# A helical minibinder against an ArpU family regulator

The target is an ArpU family transcriptional regulator from Lactobacillaceae, or possibly one domain of it.

Target sequence: MGLLPAVNSNRTQDNVRNFLTDEFPRFIVKSGYSQLEVQSPRISDLPKSQIVGNNIEDGMIDYFESNRIVLAVVKAIDRCPKPYSKILRMAYIEEMNDTDIIVTVPYERSQFYRLKAKAFLWFADTFEDTCDLHIYAKENV

The starting design, an 84-residue minibinder: MRERERERIRERSEREYEEAKRRIRESSGGSEEDERMFREIMDLFAELYFDAKRVGDEELQKMIIRFGLDLDELYQEVKRRAAQ

The predicted pose of the binder on its target:
Amino acid sequence: MGLLPAVNSNRTQDNVRNFLTDEFPRFIVKSGYSQLEVQSPRISDLPKSQIVGNNIEDGMIDYFESNRIVLAVVKAIDRCPKPYSKILRMAYIEEMNDTDIIVTVPYERSQFYRLKAKAFLWFADTFEDTCDLHIYAKENV
Amino acid sequence: MRERERERIRERSEREYEEAKRRIRESSGGSEEDERMFREIMDLFAELYFDAKRVGDEELQKMIIRFGLDLDELYQEVKRRAAQ
Repeated sequence: MGLLPAVNSNRTQDNVRNFLTDEFPRFIVKSGYSQLEVQSPRISDLPKSQIVGNNIEDGMIDYFESNRIVLAVVKAIDRCPKPYSKILRMAYIEEMNDTDIIVTVPYERSQFYRLKAKAFLWFADTFEDTCDLHIYAKENV
Repeated sequence: MRERERERIRERSEREYEEAKRRIRESSGGSEEDERMFREIMDLFAELYFDAKRVGDEELQKMIIRFGLDLDELYQEVKRRAAQ
């Protein structure tokens, strides 16, 4: 057994995809960041809900946590090597659909999806200090 | 856990709180620049909150939460006055 535990690549990739698709946008909404600040020109506008509308102290804690998570996701994406960081940024920060991304990058459709799948594995590594999204192979063999 | 690190976080939190209040009171309220200023302020207090959590100081955590709530209320008041 090497220094790193074996990873179930397919399930890890699914876990990362689900996090970035379903959870990360919810953290952005709860944070102080606008999509403009973390995103491309495809952003409409904006969150301006006042923090003070809910359970006062729990709302502030949720706000602080959401800010931490948003910053950690952006940092983890940017720590991935190129071209993986660029692919993830376009897909999940700039919210481009895959069709639009494919016409802007020098990759054929099949290569794009192979690179995106690898990008999810890199993200699991760079985001691990914040939340471990790996699914380990022993659990699912 | 070091008492000196807790003291540093407290002193920074109090200093940044007074500076943040000054910046918000001097703002026009509601412009893109003002919204960016406010978000930067709240990011700083999120950082301070997690520093306090890391060192395990619950009283400091509560103080920083109250600072954040006070700053949000102050900024919303500035925005309301600007909208009149």

The site is a helical face of the target, where Ile56, Met60, Ile61, Tyr63 and Phe64 offer a largely hydrophobic surface bordered by Glu57, Glu65, Asn67 and Arg68. The binder meets it with helices 2 and 3. All structures and binding outcomes here come from computational predictions of the complex, not from measurement. Each trial makes substitutions in the parent sequence, the best design up to that point.

## The helical face and its borders

Would a variant with R39Q, I64Q, R66T and G68L be a stronger or a weaker candidate for binding? Weaker, the prediction suggests. In the parent, binder Arg66 forms a salt bridge with target Glu57, which threonine cannot reproduce. The other positions only graze the target. The variant has no reliable pose, so the lost charge pair is just a possible cause.

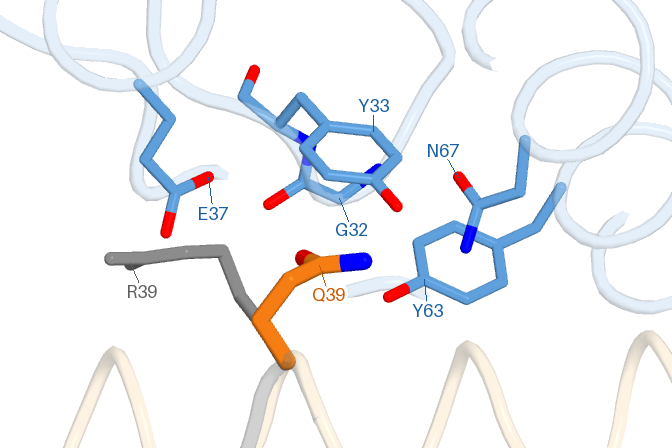
R39Q on the parent's pose near target Tyr33 and Glu37, with the old side chain gray, the new one orange and target residues blue. In every panel, a dashed line is a polar contact in that particular model; the text follows the consensus of the predictions, so the two can differ.

Will R36S and D72M let the binder engage the target more strongly? No, less strongly, by prediction. Neither binder Arg36 in helix 2 nor Asp72 in helix 3 holds a steady target contact, yet the modelled placement becomes uncertain. The contacts do not explain this.

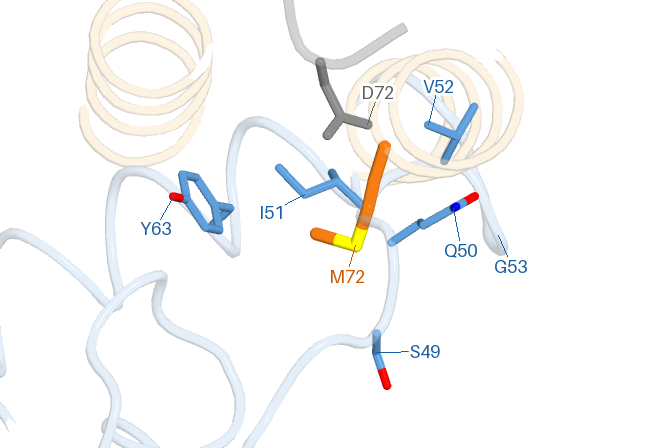
D72M overlaid on the parent's pose, with target Ser49, Ile51 and Tyr63.

Where does the pair M42V and Q76S belong: stronger binder, weaker binder or no change? Predicted weaker, with no trustworthy pose. Binder Met42 lies against target Met60 and Tyr63, while Gln76 has no regular partner. Valine is shorter and less suited to a helix, so it may fail to fill methionine's place.

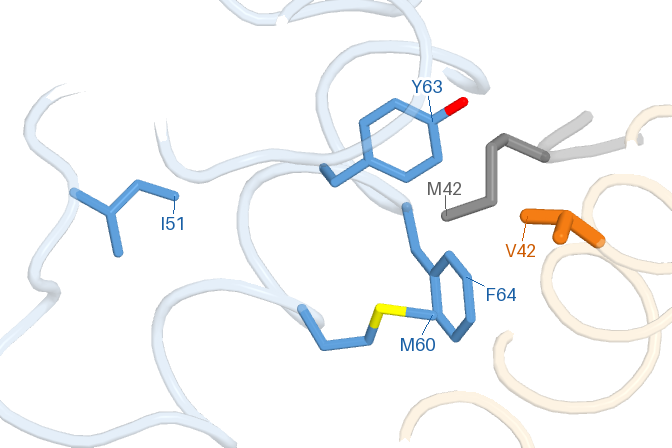
M42V beside target Met60, Tyr63 and Phe64.

If the parent sequence acquires R39L, M42F, I64M and L69M, which way would binding move? Downward, most likely. Binder Met42 and Leu69 both rest on target Met60, with Leu69 also reaching Ile56; the other two sit at the margin. All the new side chains are hydrophobic, yet no clear pose emerges, suggesting that shape matters as well as oiliness.

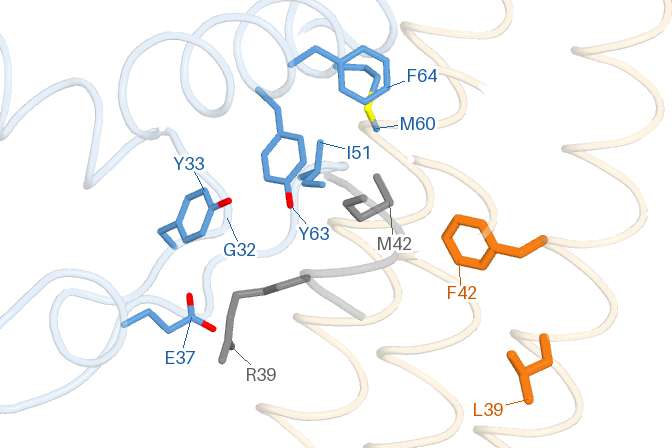
M42F and R39L on the parent's pose, with target Tyr33, Met60 and Tyr63.

Do A46Q, Y49D, R66Y and Q76L improve binding? No, they are predicted to make it worse. Binder Ala46 and Tyr49 cover target Phe64, and Tyr49 also meets Ile61. The variant, whose position is unresolved, brings polar groups to that nonpolar patch and gives up the charge facing target Glu57. Either could hurt.

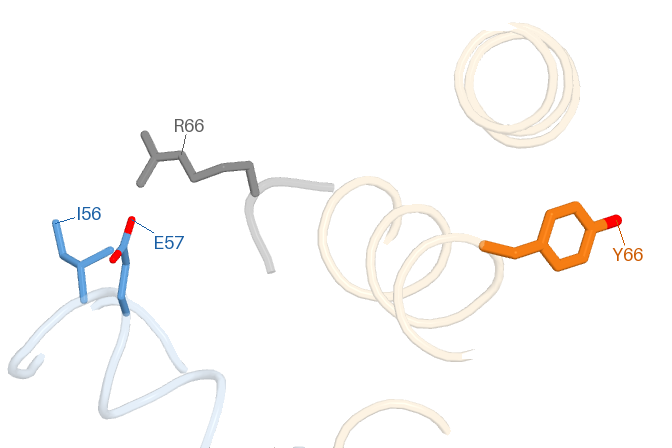
R66Y overlaid on the parent's pose near target Ile56 and Glu57.

Is the design a stronger or a weaker candidate with D43Q, A46G, I65L and G68D? Weaker, it seems from a model that finds no firm placement. In the parent, binder Asp43 hydrogen-bonds to target Asn67, Ala46 touches Phe64, and Ile65 spans Glu57, Met60 and Ile61. Aspartate at binder position 68 could put a charge beside target Met60 and Phe64, but no substitution is tested alone.

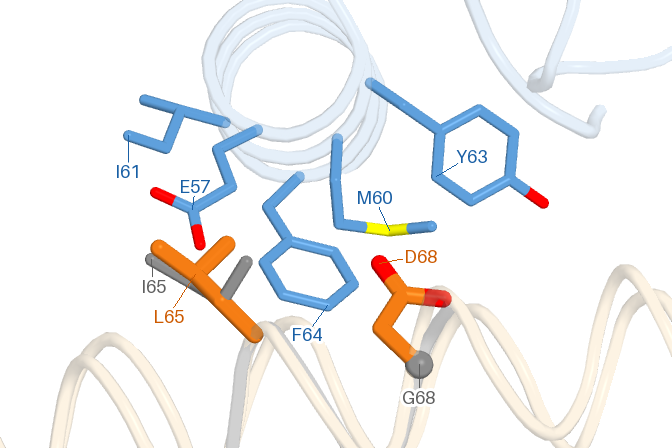
I65L and G68D on the parent's pose, with target Met60, Ile61 and Phe64.

## Around target Ile61 and Phe64

Will D43E and Y49I tighten the binder's hold? No, a looser hold is predicted. Glutamate lengthens the binder side chain that bonds to target Asn67, while isoleucine replaces the ring lying over target Ile61 and Phe64. With no dependable pose, the two effects cannot be separated.

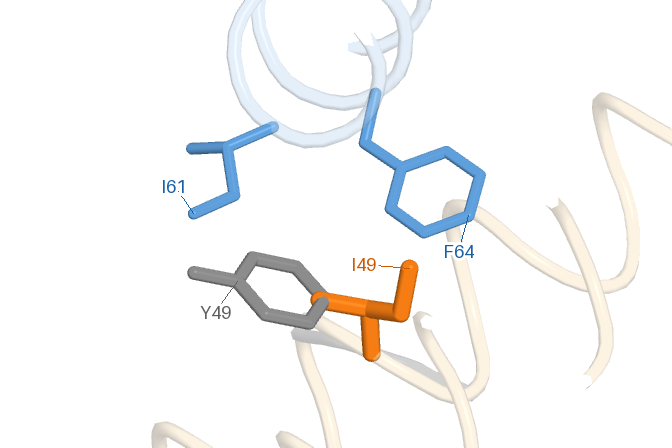
Y49I overlaid on the parent's pose beside target Ile61 and Phe64.

Which bin fits Y49L, I65A and R66E: stronger, weaker or unchanged? Weaker, by computation, and the binding mode is unclear. Binder Tyr49 and Ile65 both contact target Ile61, and both shrink. Glutamate at binder position 66 also threatens to turn the attraction to target Glu57 into repulsion.

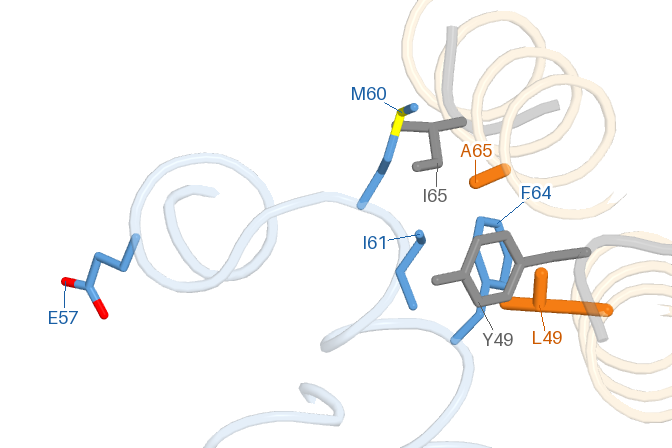
I65A and Y49L with target Glu57, Met60, Ile61 and Phe64.

Suppose the parent sequence takes R39K and F45N: where would binding go? Probably down, as the model cannot place the variant convincingly. Lysine keeps the charge of binder Arg39, which just brushes target Tyr33. Asparagine removes the binder ring resting on target Phe64, the more drastic chemical change, though its effect is not isolated.

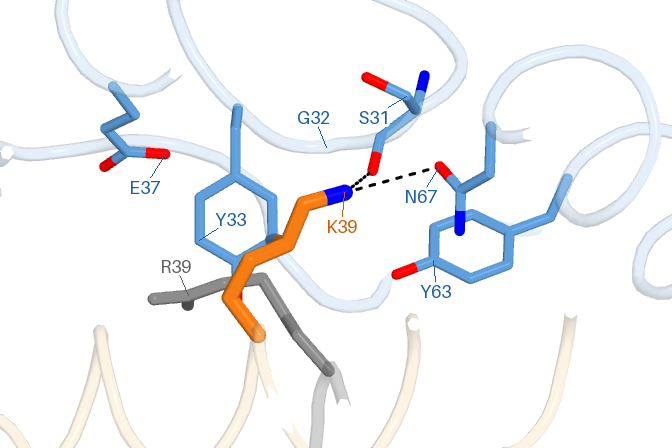
R39K near target Tyr33, Glu37 and Tyr63.

Does combining Y49I with Q76T improve binding? No, predicted binding worsens and the pose is again doubtful. Binder Gln76 has no steady contact to lose, so suspicion falls on Tyr49. A compact, branched isoleucine may not cover target Ile61 and Phe64 as a broad ring does.

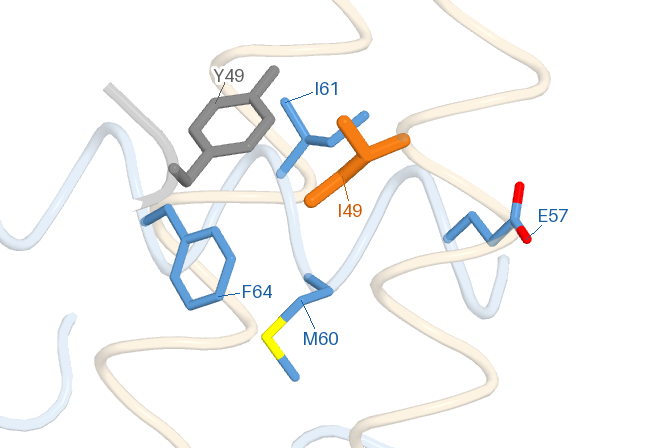
Y49I on the parent's pose, with target Glu57, Met60, Ile61 and Phe64.

Would Y49F, F50E, G68D and D72E make a stronger or a weaker candidate? Weaker, it appears, with no credible modelled pose. Binder position 49 keeps its ring, but position 50 loses one that lies across target Phe64, Glu65 and Arg68. Glutamate could in principle pair with that arginine, yet new acids at binder positions 50 and 68 would flank a hydrophobic surface.

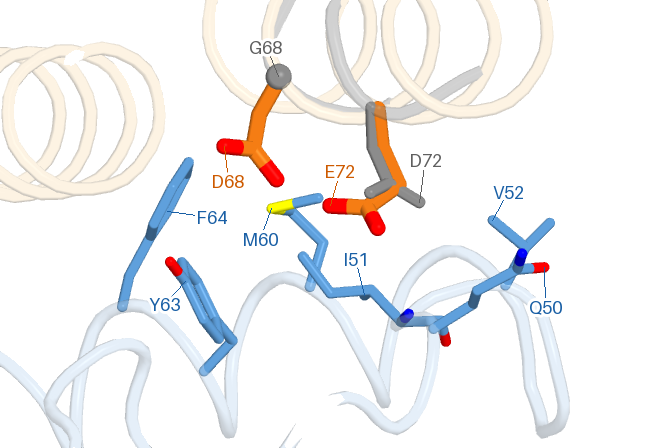
D72E and G68D overlaid on the parent's pose near target Ile51, Met60 and Phe64.

Will R36L, Y49Q and R66E let the binder grip more strongly? No, less strongly is the expectation, and its placement is uncertain. Binder Arg36 has no stable partner. The likelier costs are replacing the ring over target Ile61 and Phe64 with an amide, and setting an acid opposite target Glu57.

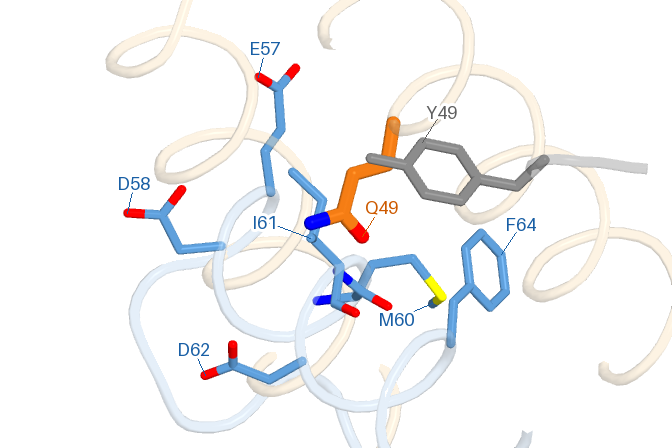
Y49Q on the parent's pose, with target Glu57, Ile61 and Phe64.

How should M42D, A46E and Y49F be sorted: stronger, weaker or no change? As a predicted weaker binder, without a settled pose. Binder Met42 and Ala46 face target Met60, Tyr63 and Phe64, where carboxylates would probably shed water without finding a countercharge. The mild loss of Tyr49's hydroxyl cannot be judged in this company.

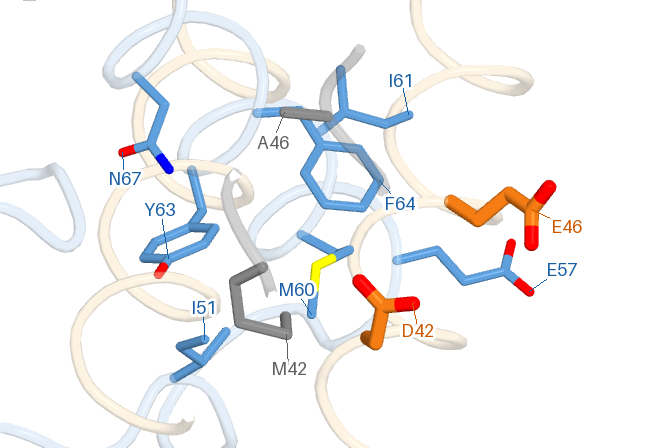
M42D and A46E overlaid on the parent's pose, with target Met60, Tyr63 and Phe64.

## Helix 3 against target Met60

With F50Y, I64M, L69M and Q76E in the parent sequence, which direction would binding take? Downward, the model suggests. Binder Phe50 gains a hydroxyl near target Glu65 and Arg68, and Leu69, which meets target Ile56 and Met60, becomes longer and more flexible. Both are modest changes, and the contacts do not reveal why the pose becomes unreliable.

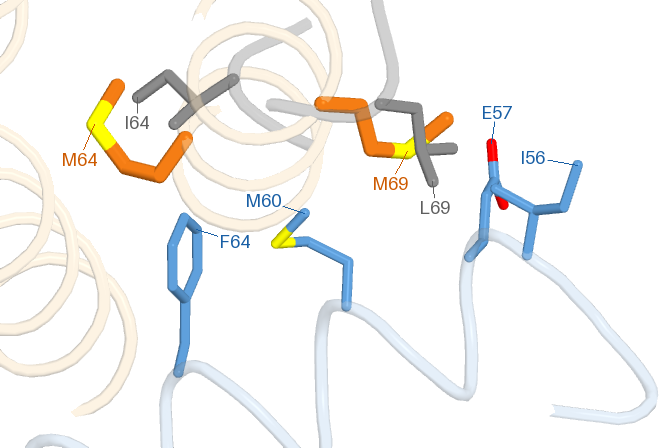
L69M and I64M with target Ile56, Met60 and Phe64.

Do I65R and G68L improve binding? No, they worsen the prediction and leave the pose undetermined. Binder Ile65 nestles against target Glu57, Met60 and Ile61, while Gly68 lightly touches Met60 and Phe64. Arginine might reach the glutamate, but it brings charge to a mostly nonpolar spot, and leucine may crowd the space glycine leaves.

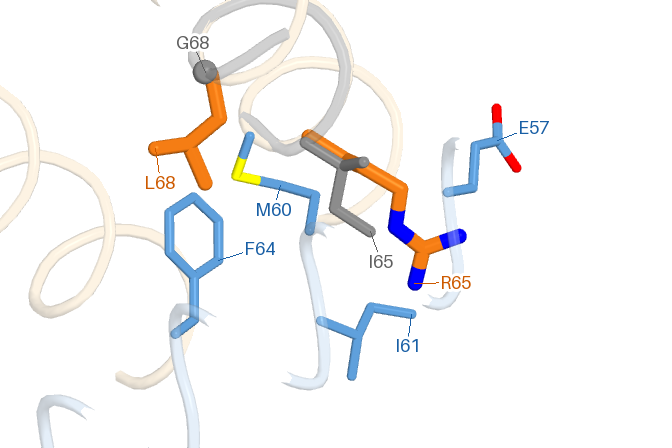
I65R and G68L on the parent's pose, with target Glu57, Met60, Ile61 and Phe64.

## Helix 2 and the rim of the site

Would the variant with E35L and A46G be a stronger or a weaker candidate? Stronger, according to the prediction, and it becomes the parent sequence. Binder position 35 has no steady target contact before or after. Gly46 only skims target Phe64, where alanine sat against it. The binder shifts, and its Asp43 gives up the hydrogen bond to target Asn67.

Removing a methyl group may let the helix settle differently, but the contacts do not explain the gain. A46G also appeared in a variant predicted to be weaker, so its companions matter.

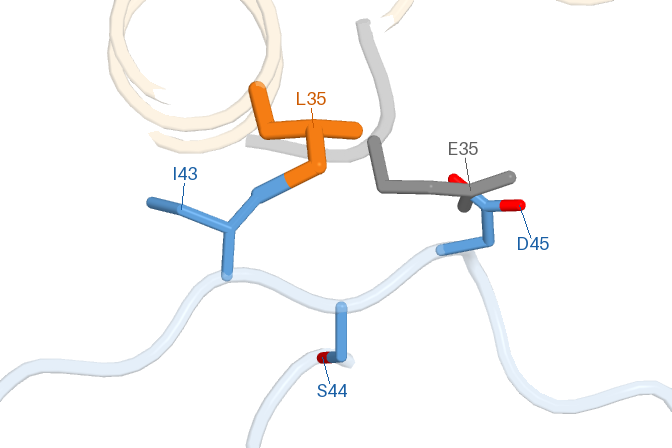
E35L near target Ile43, Ser44 and Asp45.

Will R39M, D43E and D72N let this new parent engage the target more strongly? Yes, much more strongly by prediction, and all three are carried forward. The pose moves again. Binder Arg39, which had come to lie on target Tyr33 and pair with Glu37, becomes a methionine resting on Gly32 and Tyr33. Binder Glu43 keeps the hydrogen bond that Asp43 now makes to target Tyr33 and adds packing against Tyr33 and Leu71. Binder position 72 loses a faint touch on target Leu46.

The added nonpolar contact may outweigh the lost salt bridge, though no single substitution can claim the credit.

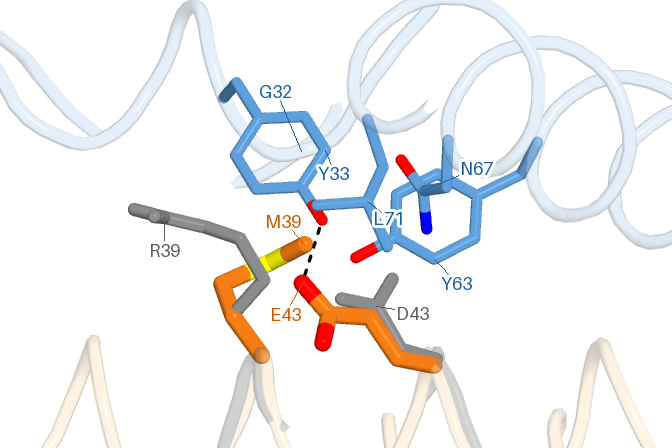
R39M and D43E, with the old binder laid onto the new pose, beside target Gly32, Tyr33 and Leu71.

Do E33N, F38L, K62R and L69V belong under stronger, weaker or no change? Predicted stronger, so they join the parent sequence. Binder positions 33 and 62 remain without steady contacts, and position 38 loses a slight touch on target Tyr63. Binder Val69 keeps leucine's contacts with target Ile56 and Met60 and adds Glu57, perhaps because a shorter side chain allows a closer approach.

The binder also shifts: its Met42 leaves target Tyr63, and its Met39 moves from target Gly32 and Tyr33 to the loop residues Ile43, Ser44 and Leu46. The gain may come from this rearrangement as a whole.

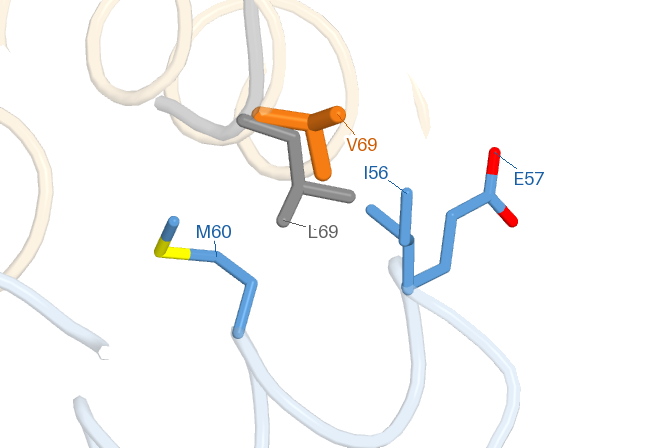
L69V, with the old binder laid onto the new pose, beside target Ile56, Glu57 and Met60.

If the parent sequence now acquires M39R, E43D, F50L and N72D, which way would binding move? Sharply downward, the model predicts, so the parent stays. Binder Arg39 regains its salt bridge to target Glu37, but much else is lost as the pose shifts. Binder Glu43 had paired with target Arg42 and hydrogen-bonded to the backbone of Ile43; the shorter aspartate bonds to Asn67 instead. Binder Asn72 had hydrogen-bonded to the backbone of target Pro47, whose carbonyl needs a donor that aspartate lacks.

Binder Leu50 keeps target Arg68 but loses Phe64 and Glu65. Elsewhere, binder Met42 trades target Met60 and Phe64 for Tyr63, Phe45 meets Phe64, and Tyr75 loses its bond to Asp45. The combined damage at the loop and the helical face plausibly explains the drop.

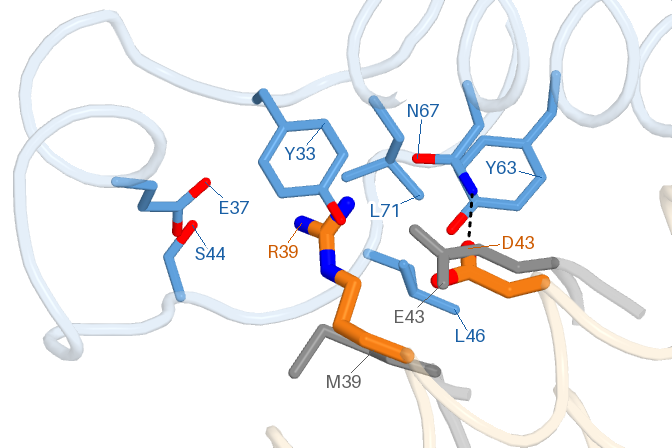
M39R and E43D, with the old binder laid onto the new pose, near target Tyr33, Glu37, Leu46 and Asn67.

## What this target wants

The best design carries E33N, E35L, F38L, R39M, D43E, A46G, K62R, L69V and D72N. Its modelled interface is confident, and it is predicted to bind far better than the starting design.

Its sequence: MRERERERIRERSEREYEEAKRRIRESSGGSENDLRMLMEIMELFGELYFDAKRVGDEELQRMIIRFGVDLNELYQEVKRRAAQ

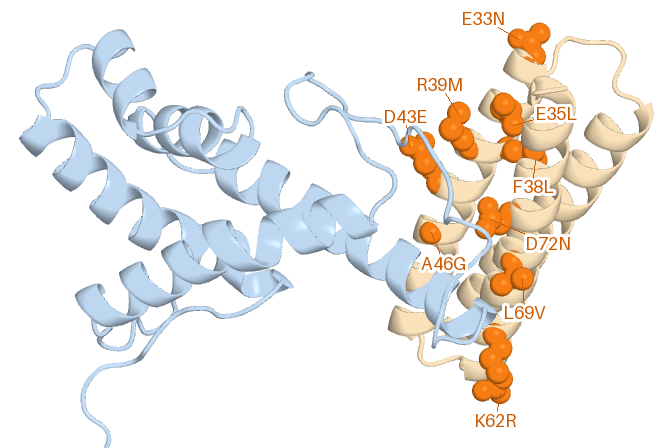
The final complex, with the target pale blue, the binder pale orange and side chains that differ from the start as orange spheres.

The predictions favor hydrophobic cover for the target's helical face. Binder Tyr49 and Phe50 supply rings against Phe64, while Met42, Ile65 and the compact Val69 surround Met60. At the edge, binder Arg66 provides a positive partner for target Glu57.

They also favor engaging the target loop from Arg42 to Pro47. This calls for a flexible nonpolar side chain at binder position 39, a long acid at 43 to reach target Arg42, and hydrogen-bond donors at 72 and 76 for the Pro47 backbone. Binder Tyr75 and Lys79 both engage target Asp45.

The predictions argue against charges facing the hydrophobic patch, an acid opposite target Glu57, bulk at binder position 68, and loss of the rings at binder positions 49 and 50. Because every substitution was tested alongside others, these preferences are inferences about combinations and may depend on the pose.